The target was a peptidase C39 domain-containing protein from Spiroplasma.

Target sequence: MWYPFIKQEQNDDCGYACLAMLIEYYHHQKLTINELKNHLPAYQGALSVYSLSQIASKYNIGLNAFEISKQELATLTFQQPLIAYVLNAMGYYHYVVIYQRRGKYFFVADPSANKSSWILINTFMEKFQAVIIFTKKVKHFVYKTKSFYLTLFF

Starting minibinder sequence: MTREELERLLRRVVLKAYRLLNGRDFFLTLRSDDDVLHFFYEDGEAYYYGGDNHAYARRPEPFDLED

A model of the two together, with the target as the first chain:
């Protein structure tokens, strides 16, 4: 099983790096962070969950974010990669990919690191910030007006 | 639009999608200005949450599909 790793280029790039990893994981398509930034050329700063989801939708990847407890995450079973919300070493919100669980370890691709690594779940929980984003292949439908923008994932 | 207006629109959109997809799982986002509502239907349960900020995923609120 192949688990892509893509290092962020700047601190605010973590969301784009996670997306690039997921696109390579699901579609075997290699994209750069700069290519992904073209979807939101005026956007500044770290990606919100909404913006992350909007970019992912263009590659038929659905993102669905839940607040979950550390206890729930520790026992969670999953078949597809997760994106987790964590604090980085500087105390800022940061996205990482969790590819797999084995025993008491997560296989984590942190865009700020140089490679994916097995992390003790208890150690991971020290930085975990309550939010897991489930990922899956989806179809999507967009409907927009002057008043609102709807994205449906099915 | 106001949050209350966006919630009323969410309800209309969700009920239409629910009928169209005939009980299949789905989720959606509904954005107006800087406000976003997130809705999901999975395994017979429906929830939503709000917030277009840098990833404030909040505890989802139950959504009543019977209306």
């Amino acid at each position: 099983m192949w688990y892509p790793f893509i290092k962020q280029e700047q601190n605010d790039d973590c969301g784009y790096a996670c997306l690039a990893m997921l696109i390579e994981y699901y579609h075997h398509q290699k994209l750069t962070i700069n290519e992904l930034k073209n979807h939101l050329p005026a956007y500044q700063g770290a990606l919100s969950v909404y913006s992350l989801s909007q970019i992912a939708s263009k590659y038929n990847i659905g993102l669905n974010a839940f607040e979950i407890s550390k206890q729930e995450l520790a026992t969670l079973t999953f078949q597809q990669p997760l994106i987790a919300y964590v604090l980085n070493a500087m105390g800022y919100y940061h996205y990482v990919v969790i590819y797999q669980r084995r025993g008491k370890y997560f296989f984590v691709a942190d865009p700020s690191a140089n490679k994916s690594s097995w992390i003790l779940i208890n150690t991971f929980m020290e930085k975990f910030q309550a939010v897991i984003i489930f990922t899956k292949k989806v179809k999507h439908f967009v409907y927009k007006t002057k008043s609102f923008y709807l994205t449906l994932f099915f | 639009m106001t949050r209350e207006e966006l919630e009323r629109l969410l309800r209309r959109v969700v009920l239409k999608a629910y009928r169209l997809l005939n009980g299949r799982d789905f989720f959606l986002t509904l954005r107006s200005d800087d406000d976003v509502l997130h809705f999901f239907y999975e395994d017979g349960e429906a929830y939503y949450y709000g917030g277009d900020n840098h990833a404030y995923a909040r505890r989802p609120e139950p959504f009543d599909l019977e209306d």

All structures and binding outcomes described here were computed, and none was measured experimentally.

## Variant 1

The substitution p.Phe27Val was made in the first strand of the starting binder, the initial reference. Phe27 lay against target Gly62, Leu63, Asn64, Val138 and Phe153, and its backbone hydrogen-bonded to that of Phe153. The change was predicted to destabilize the complex greatly. No reliable binding arrangement emerged, probably because valine was too short to cover the surface occupied by the ring.

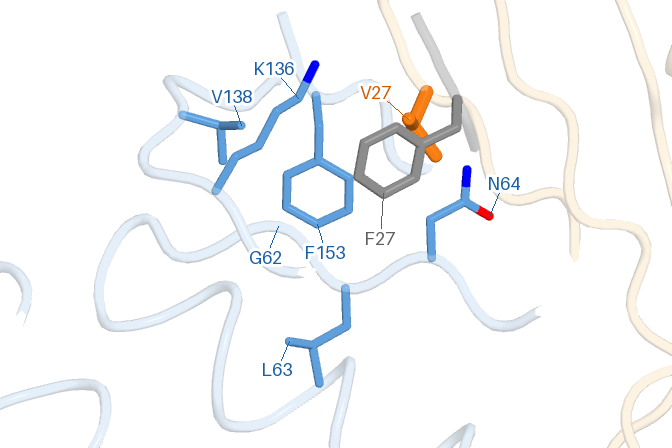
Close-up of p.Phe27Val with target Gly62, Leu63, Asn64, Lys136, Val138 and Phe153, showing the old side chain in gray, the new one in orange and target residues in blue. These views use one predicted model apiece and draw its polar contacts as dashes; the text counts only contacts that most of the models share.

## Variant 2

In the same strand, p.Arg31Trp replaced a residue that rested on target Tyr50 and paired its backbone with target Tyr149. A large destabilization was predicted, and the binder could not be placed with confidence. The rigid indole may have fitted poorly where a slender, flexible chain had lain.

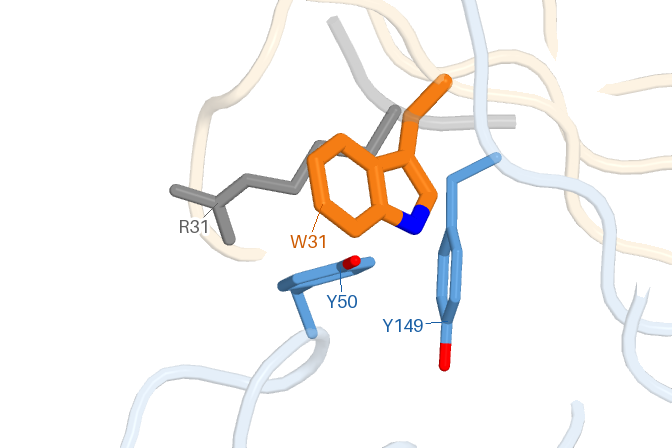
Position of p.Arg31Trp beside target Tyr50 and Tyr149.

## Variant 3

The substitution p.Ala57Ile enlarged a binder loop residue that touched target Val131. Predicted stability was essentially unchanged, and the reference was retained. Isoleucine additionally reached target Val49 and Phe66, so extra nonpolar contact here brought no evident benefit.

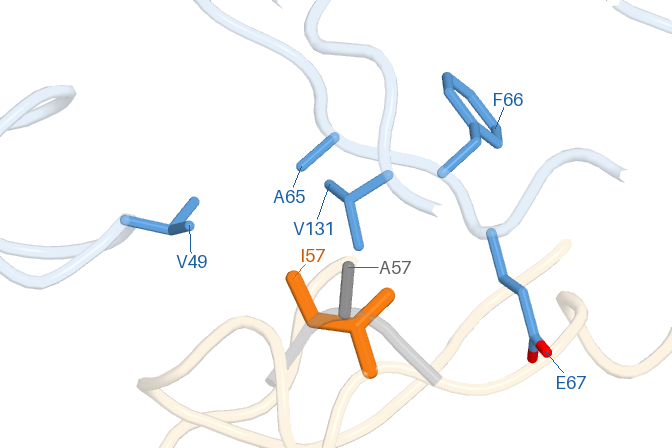
Close-up of p.Ala57Ile with target Val49, Ala65, Phe66, Glu67 and Val131.

## Variant 4

This variant carried p.Leu28Ile + p.Phe40Tyr + p.Glu42Ile. Leu28, in the first strand, contacted target Leu150 and Leu152. In the second strand, Phe40 lay against target Asn64 and Phe66, while Glu42 only grazed Phe66. The combination was predicted to stabilize the complex and became the reference.

Ile28 kept only the Leu152 contact. Tyr40 preserved the ring's packing and added a hydrogen bond to the backbone of target Ala65, while Ile42 settled against Asn64 and Phe66. Elsewhere, binder Met1 gained target Phe148, binder Tyr47 gained Phe66, and binder Phe27 exchanged target Leu63 for Lys136. Hydrogen bonds from binder Tyr49 to Ala65 and from binder Arg59 to target Glu67 disappeared. A more nonpolar cover over Phe66 plausibly helped, although no substitution could be credited individually.

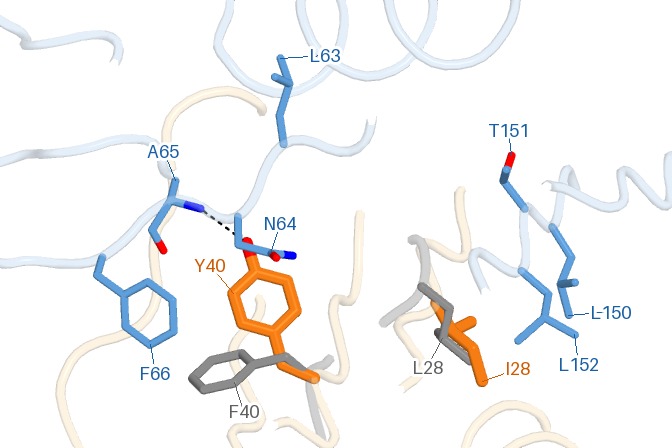
The p.Leu28Ile and p.Phe40Tyr sites with target Leu63 to Phe66 and Leu150 to Leu152.

## Variant 5

In the loop after the binder's third strand, p.Ala55Gly removed a methyl group from a residue that now only skirted target Val49. The variant was predicted to stabilize the complex, and it became the reference, retaining the substitutions of variant 4. Gly55 made only marginal contact with target Val49 and Ala65, which did not explain the gain. Glycine's greater backbone freedom may have let the loop sit more favorably.

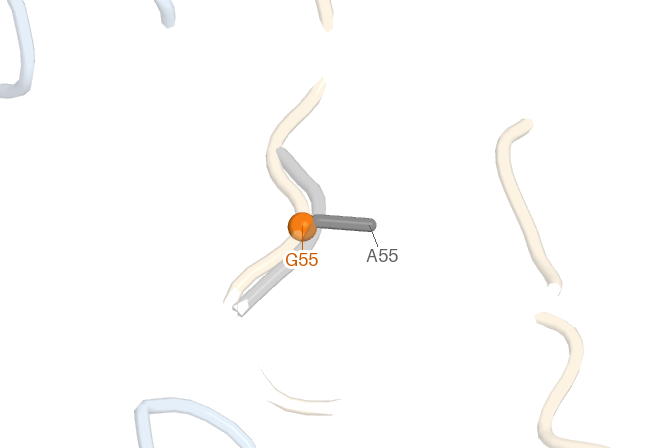
Close-up of p.Ala55Gly, with no target residue near enough to be drawn.

## Variant 6

The substitution p.Ile28Ala shortened the strand residue that contacted target Leu152. The prediction was a strongly destabilized complex. Alanine merely brushed target Leu150 to Phe153, and although binder Ala17 gained Leu152 and binder Pro60 gained target Phe66, binder Tyr56 lost target Ala65, Phe66 and Glu67. Position 28 probably needed nonpolar bulk, and alanine also favors strands less than isoleucine does.

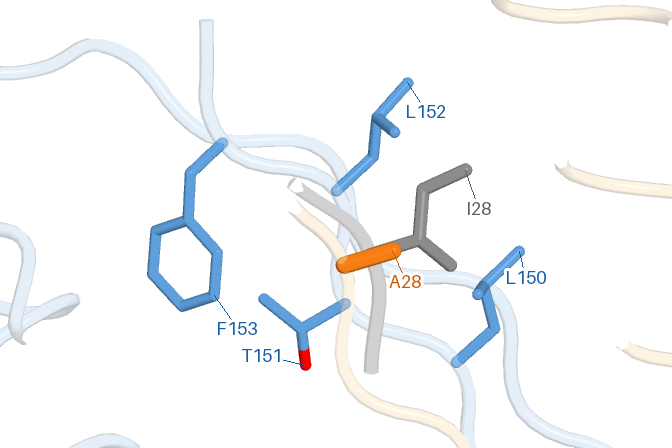
View of p.Ile28Ala against target Leu150 to Phe153.

## Variant 7

Here p.Phe27Val was tested on the current reference, in which Phe27 touched target Gly62, Asn64, Lys136, Val138 and Phe153 and kept its backbone bond to Phe153. It was again predicted to destabilize the complex severely, leaving the binding mode uncertain. The substitutions adopted since variant 1 apparently could not compensate for the missing ring.

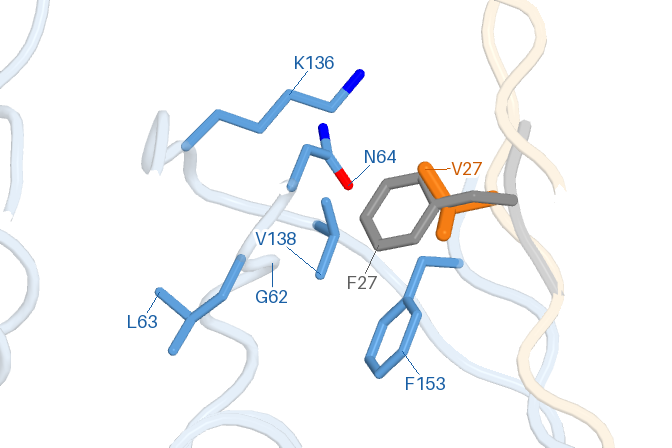
Close-up of p.Phe27Val with target Gly62 to Asn64, Lys136, Val138 and Phe153.

## Variant 8

With p.Phe27Tyr, a hydroxyl was added to the same ring, between target Gly62, Asn64, Lys136, Val138 and Phe153. Marked destabilization was predicted. Tyrosine kept most contacts and hydrogen-bonded to Asn64 but lost Val138. Binder Arg59 regained its bond to target Glu67, whereas binder Tyr56 left target Ala65 to Glu67. Aromaticity alone was thus insufficient, and accommodating the hydroxyl may have shifted the binder.

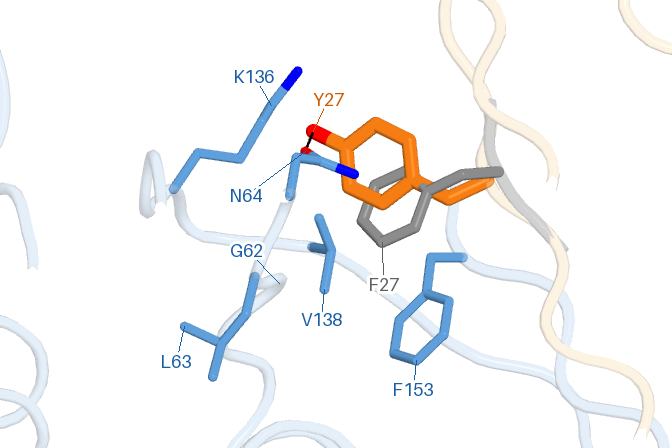
View of p.Phe27Tyr among target Gly62 to Asn64, Lys136, Val138 and Phe153.

## Variant 9

The loop substitution p.His54Phe altered a residue lying against target Ser48. It was predicted to destabilize the complex. Phe54 contacted target Val131 instead, and binder Asp52 formed backbone hydrogen bonds with target Val49 and Tyr50. Binder Ala57, however, lost its backbone pairing with target Ala65 and Glu67 and its contact with Phe66. The nonpolar ring appeared to draw the loop into a less favorable register.

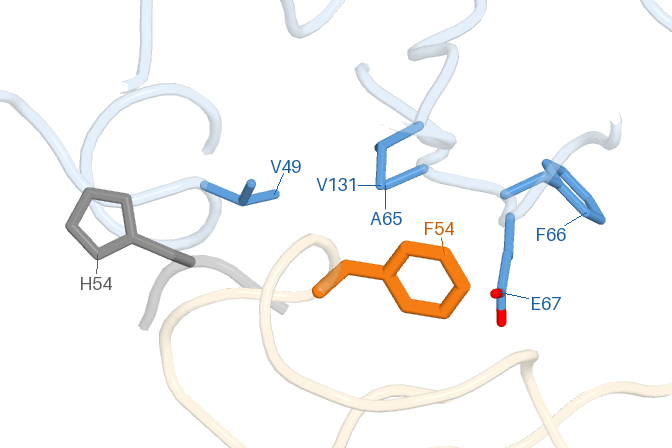
Close-up of p.His54Phe with target Val49, Ala65 to Glu67 and Val131, the old binder overlaid on the new pose.

## Variant 10

Aromatic strand residues became aliphatic in p.Phe26Leu + p.Phe27Leu + p.Tyr40Ile. Phe26 contacted target Leu152, Phe27 occupied its site beside target Phe153, and Tyr40 covered target Asn64 and Phe66 while bonding to the Ala65 backbone. The set was predicted to destabilize the complex greatly, and no dependable model resulted. Loss of Phe27 may have sufficed, given the earlier variants, but the effects were not separable.

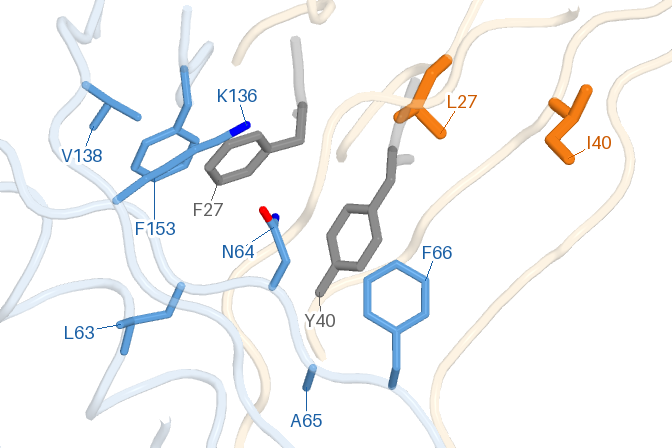
The p.Phe27Leu and p.Tyr40Ile sites with target Leu63 to Phe66, Lys136, Val138 and Phe153, the variant overlaid on the earlier design's pose.

## Variant 11

This variant combined p.Phe26Ile + p.Ile42Met + p.Tyr56Met. Phe26 touched target Leu152, Ile42 touched target Asn64 and Phe66, and the loop residue Tyr56 spanned target Ala65, Phe66, Glu67 and Val131. A large loss of stability was predicted, with no trustworthy placement of the binder. Smaller or more flexible side chains may have matched these surfaces less well, though the responsible substitution remained unknown.

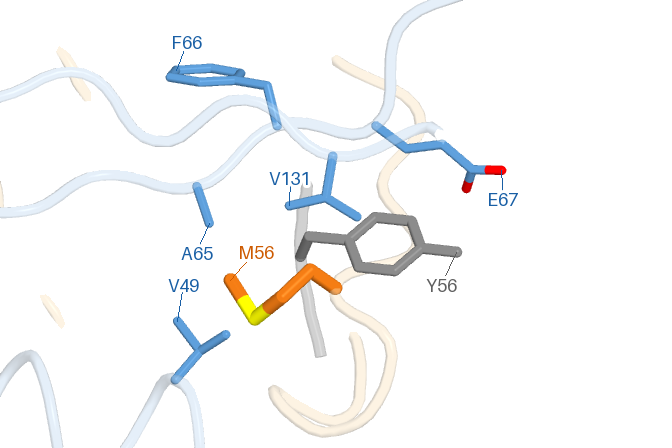
Close-up of p.Tyr56Met with target Val49, Ala65 to Glu67 and Val131.

## Variant 12

Loop positions changed in p.Ser32Arg + p.Asn53Tyr + p.Gly55Tyr. Ser32 grazed target Ser147, and Gly55 grazed target Val49 and Ala65. Asn53 rested on target Tyr50 and paired its backbone with Val49 and Tyr50. Together these were predicted to destabilize the complex strongly. None of the new side chains made more than glancing contact. The backbone bonds at position 53 vanished, as did that between binder Ala57 and target Ala65, suggesting that the added bulk displaced the loop.

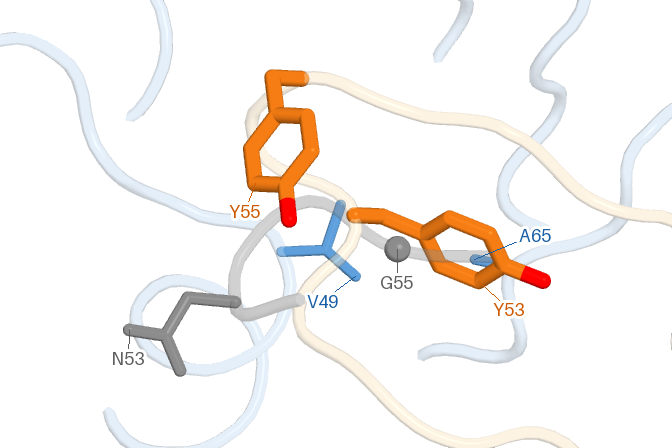
The p.Asn53Tyr and p.Gly55Tyr sites with target Val49 and Ala65, the old binder overlaid on the new pose.

## Variant 13

In the binder's helix, p.Leu21Trp enlarged a residue touching target Phe154. The complex was predicted to be destabilized. Tryptophan retained that contact and added none, so the contacts offered no explanation.

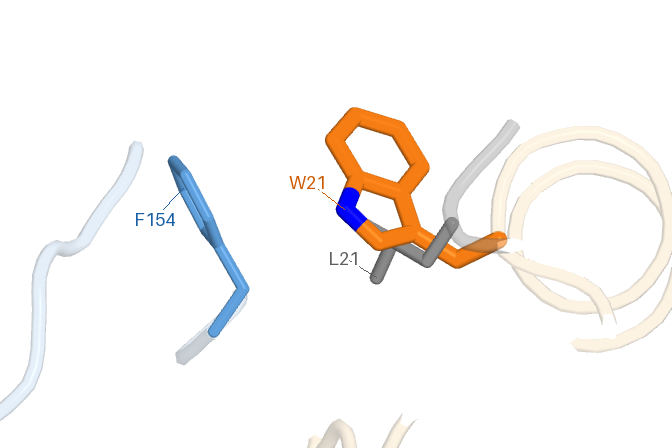
View of p.Leu21Trp beside target Phe154.

## Variant 14

The substitution p.Tyr49Glu affected a third-strand residue that only brushed target Ala65. It was predicted to destabilize the complex severely, and the binder's position became uncertain. So light a contact could not account for this. The ring may have supported the binder's own sheet, or a negative charge may have been unwelcome there.

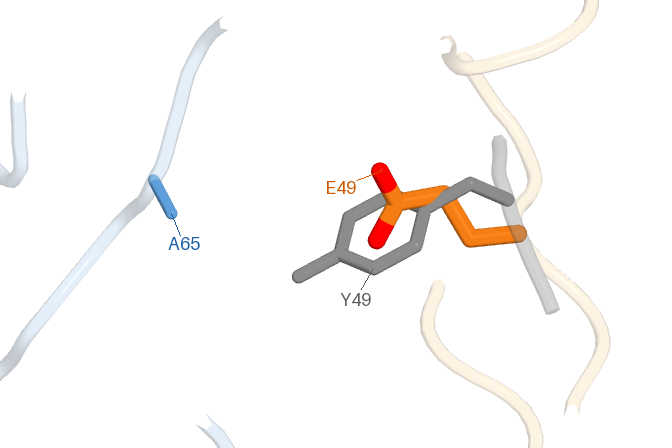
Close-up of p.Tyr49Glu near target Ala65.

## Variant 15

Conservative changes were combined in p.Met1Leu + p.Leu9Ile + p.Arg31Lys. The N-terminal Met1 touched target Ser147 and Phe148, and helical Leu9 also touched Phe148. Arg31 lay on target Tyr50 with its backbone bonded to target Tyr149. Destabilization was predicted. All these contacts persisted, and binder Ile28 gained target Leu150, so the contacts did not explain the outcome.

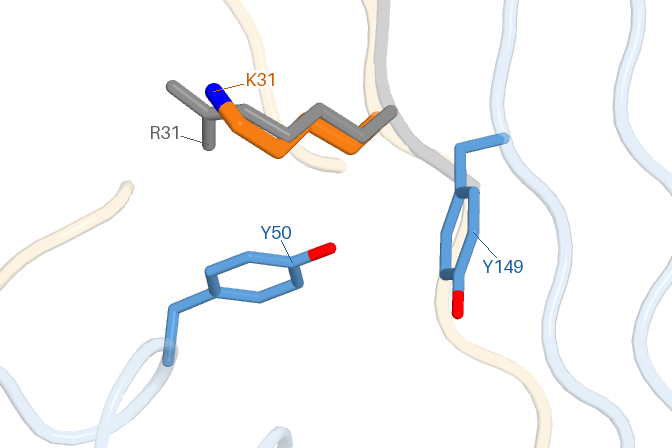
The p.Arg31Lys site with target Tyr50 and Tyr149.

## Variant 16

With p.Leu30Gln, a polar amide replaced a first-strand side chain nestled against target Phe148 and Leu150. The predicted complex was far less stable. Glutamine kept Leu150 but lost Phe148, and new contacts from binder Phe26 to target Phe154 and from binder His54 to target Tyr93 did not compensate. Placing an amide in this nonpolar patch was probably costly.

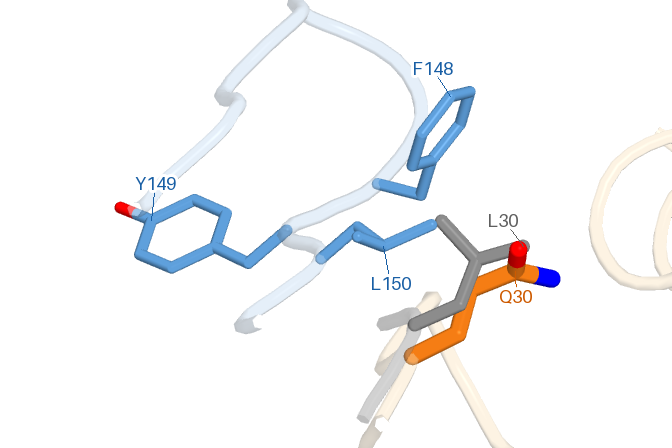
Close-up of p.Leu30Gln with target Phe148 to Leu150.

## Variant 17

The combination p.Leu21Tyr + p.Ile28Asn + p.His54Ser changed residues that contacted target Phe154, Leu152 and Ser48, respectively. It was predicted to destabilize the complex greatly and yielded no credible arrangement. A small polar residue at position 28 was a plausible contributor, in keeping with variant 6, but all these positions had been sensitive to single substitutions.

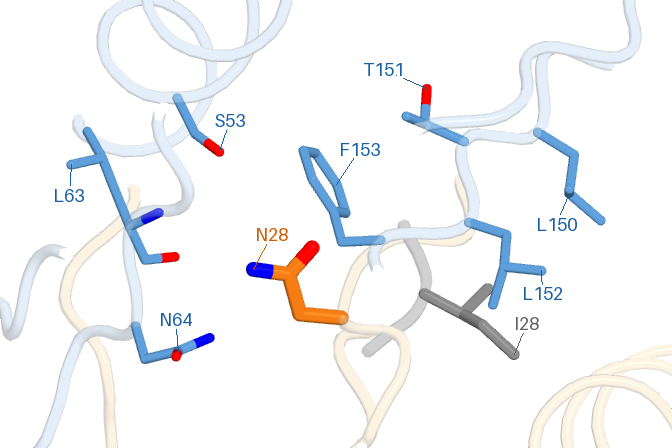
The p.Ile28Asn site with target Ser53, Leu63, Asn64 and Leu150 to Phe153, the variant overlaid on the earlier design's pose.

## Variant 18

The substitution p.Phe27Arg placed a charged chain where the ring had met target Gly62, Asn64, Lys136, Val138 and Phe153. Pronounced destabilization was predicted. Arginine hydrogen-bonded to target Ser53 and the Leu63 backbone, but of its original partners kept only Phe153. Binder Arg31 traded packing against target Tyr50 for a hydrogen bond, and binder Tyr56 and Ala57 lost interactions with target Ala65. As with tyrosine, new hydrogen bonds apparently could not replace phenylalanine's fit.

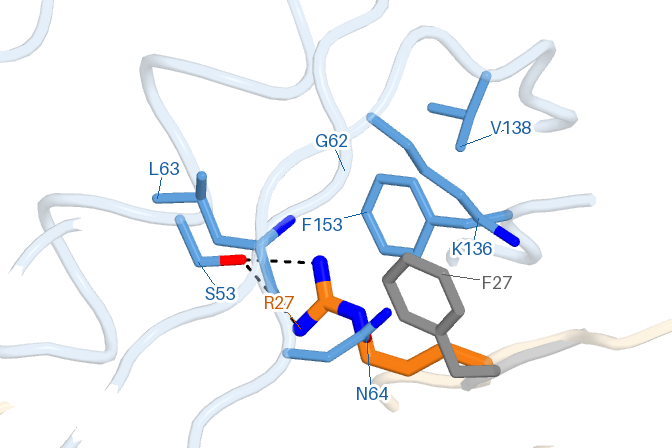
View of p.Phe27Arg with target Ser53, Gly62 to Asn64, Lys136, Val138 and Phe153.

## Variant 19

This variant carried p.Leu21Ile + p.Arg31Asp + p.Ala57Val. Leu21 touched target Phe154, and Arg31 engaged target Tyr50 and Tyr149. Ala57 contacted target Phe66 and paired its backbone with target Ala65 and Glu67. The set was predicted to destabilize the complex strongly, with no well-defined binding mode. Aspartate, being short and poorly suited to strands, may have failed to cover Tyr50, although its effect was not isolated.

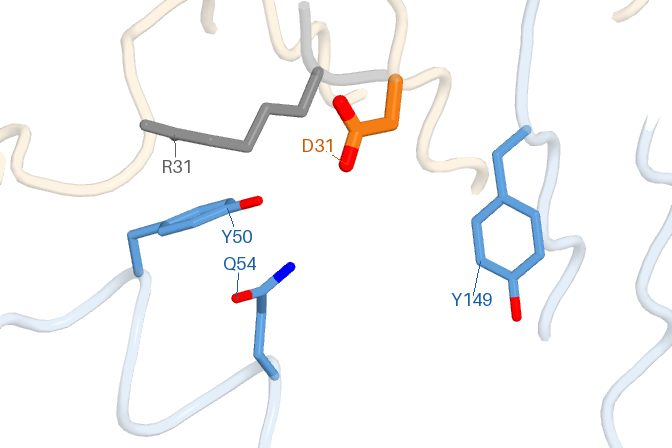
Close-up of p.Arg31Asp with target Tyr50, Gln54 and Tyr149.

## Final design and target preferences

The best design was variant 5, carrying p.Leu28Ile + p.Phe40Tyr + p.Glu42Ile + p.Ala55Gly. Its complex was predicted to be far more stable than the starting one, and its interface was modelled with confidence.

Final minibinder sequence: MTREELERLLRRVVLKAYRLLNGRDFFITLRSDDDVLHFYYIDGEAYYYGGDNHGYARRPEPFDLED

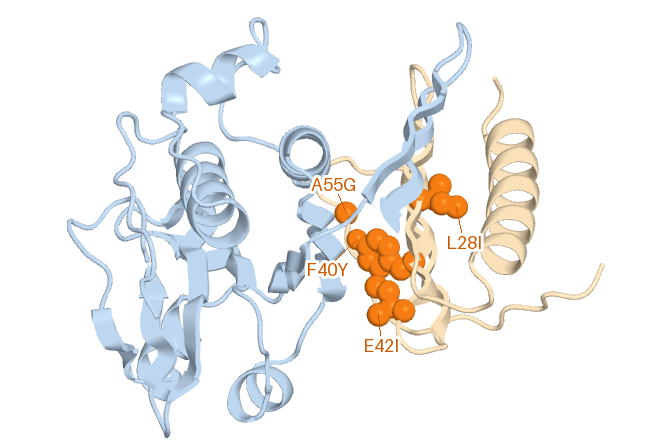
The whole final complex, with the target in pale blue, the binder in pale orange and side chains that differ from the start as orange spheres.

The predictions favored a binder strand pairing with the target's C-terminal strand, through the backbones of binder Phe27, Thr29 and Arg31 with target Phe153, Thr151 and Tyr149. Position 27 accepted only phenylalanine among the residues tried. Positions 28 and 30 favored sizeable aliphatic side chains, and arginine was preferred at position 31, against target Tyr50. Binder Met1, Leu9, Val13, Leu21 and Phe26 completed the nonpolar cover over target Phe148, Leu150, Leu152 and Phe154.

Around target Phe66, the predictions favored Tyr40 and Ile42, adopted together with Ile28, alongside a binder loop with histidine at 54 and glycine at 55. That loop was held by backbone bonds from Asn53 and Ala57 and by the ring of Tyr56. Salt bridges from binder Asp25 to target Lys136 and from binder Arg58 to target Glu67 were modelled but never varied.

The predictions disfavored shrinking the strand's nonpolar side chains or making them polar, even when hydrogen bonds were gained. They also disfavored tryptophan at 21 or 31, new aromatic rings at 53 to 55, and glutamate in place of Tyr49, despite that residue's slight contact with the target.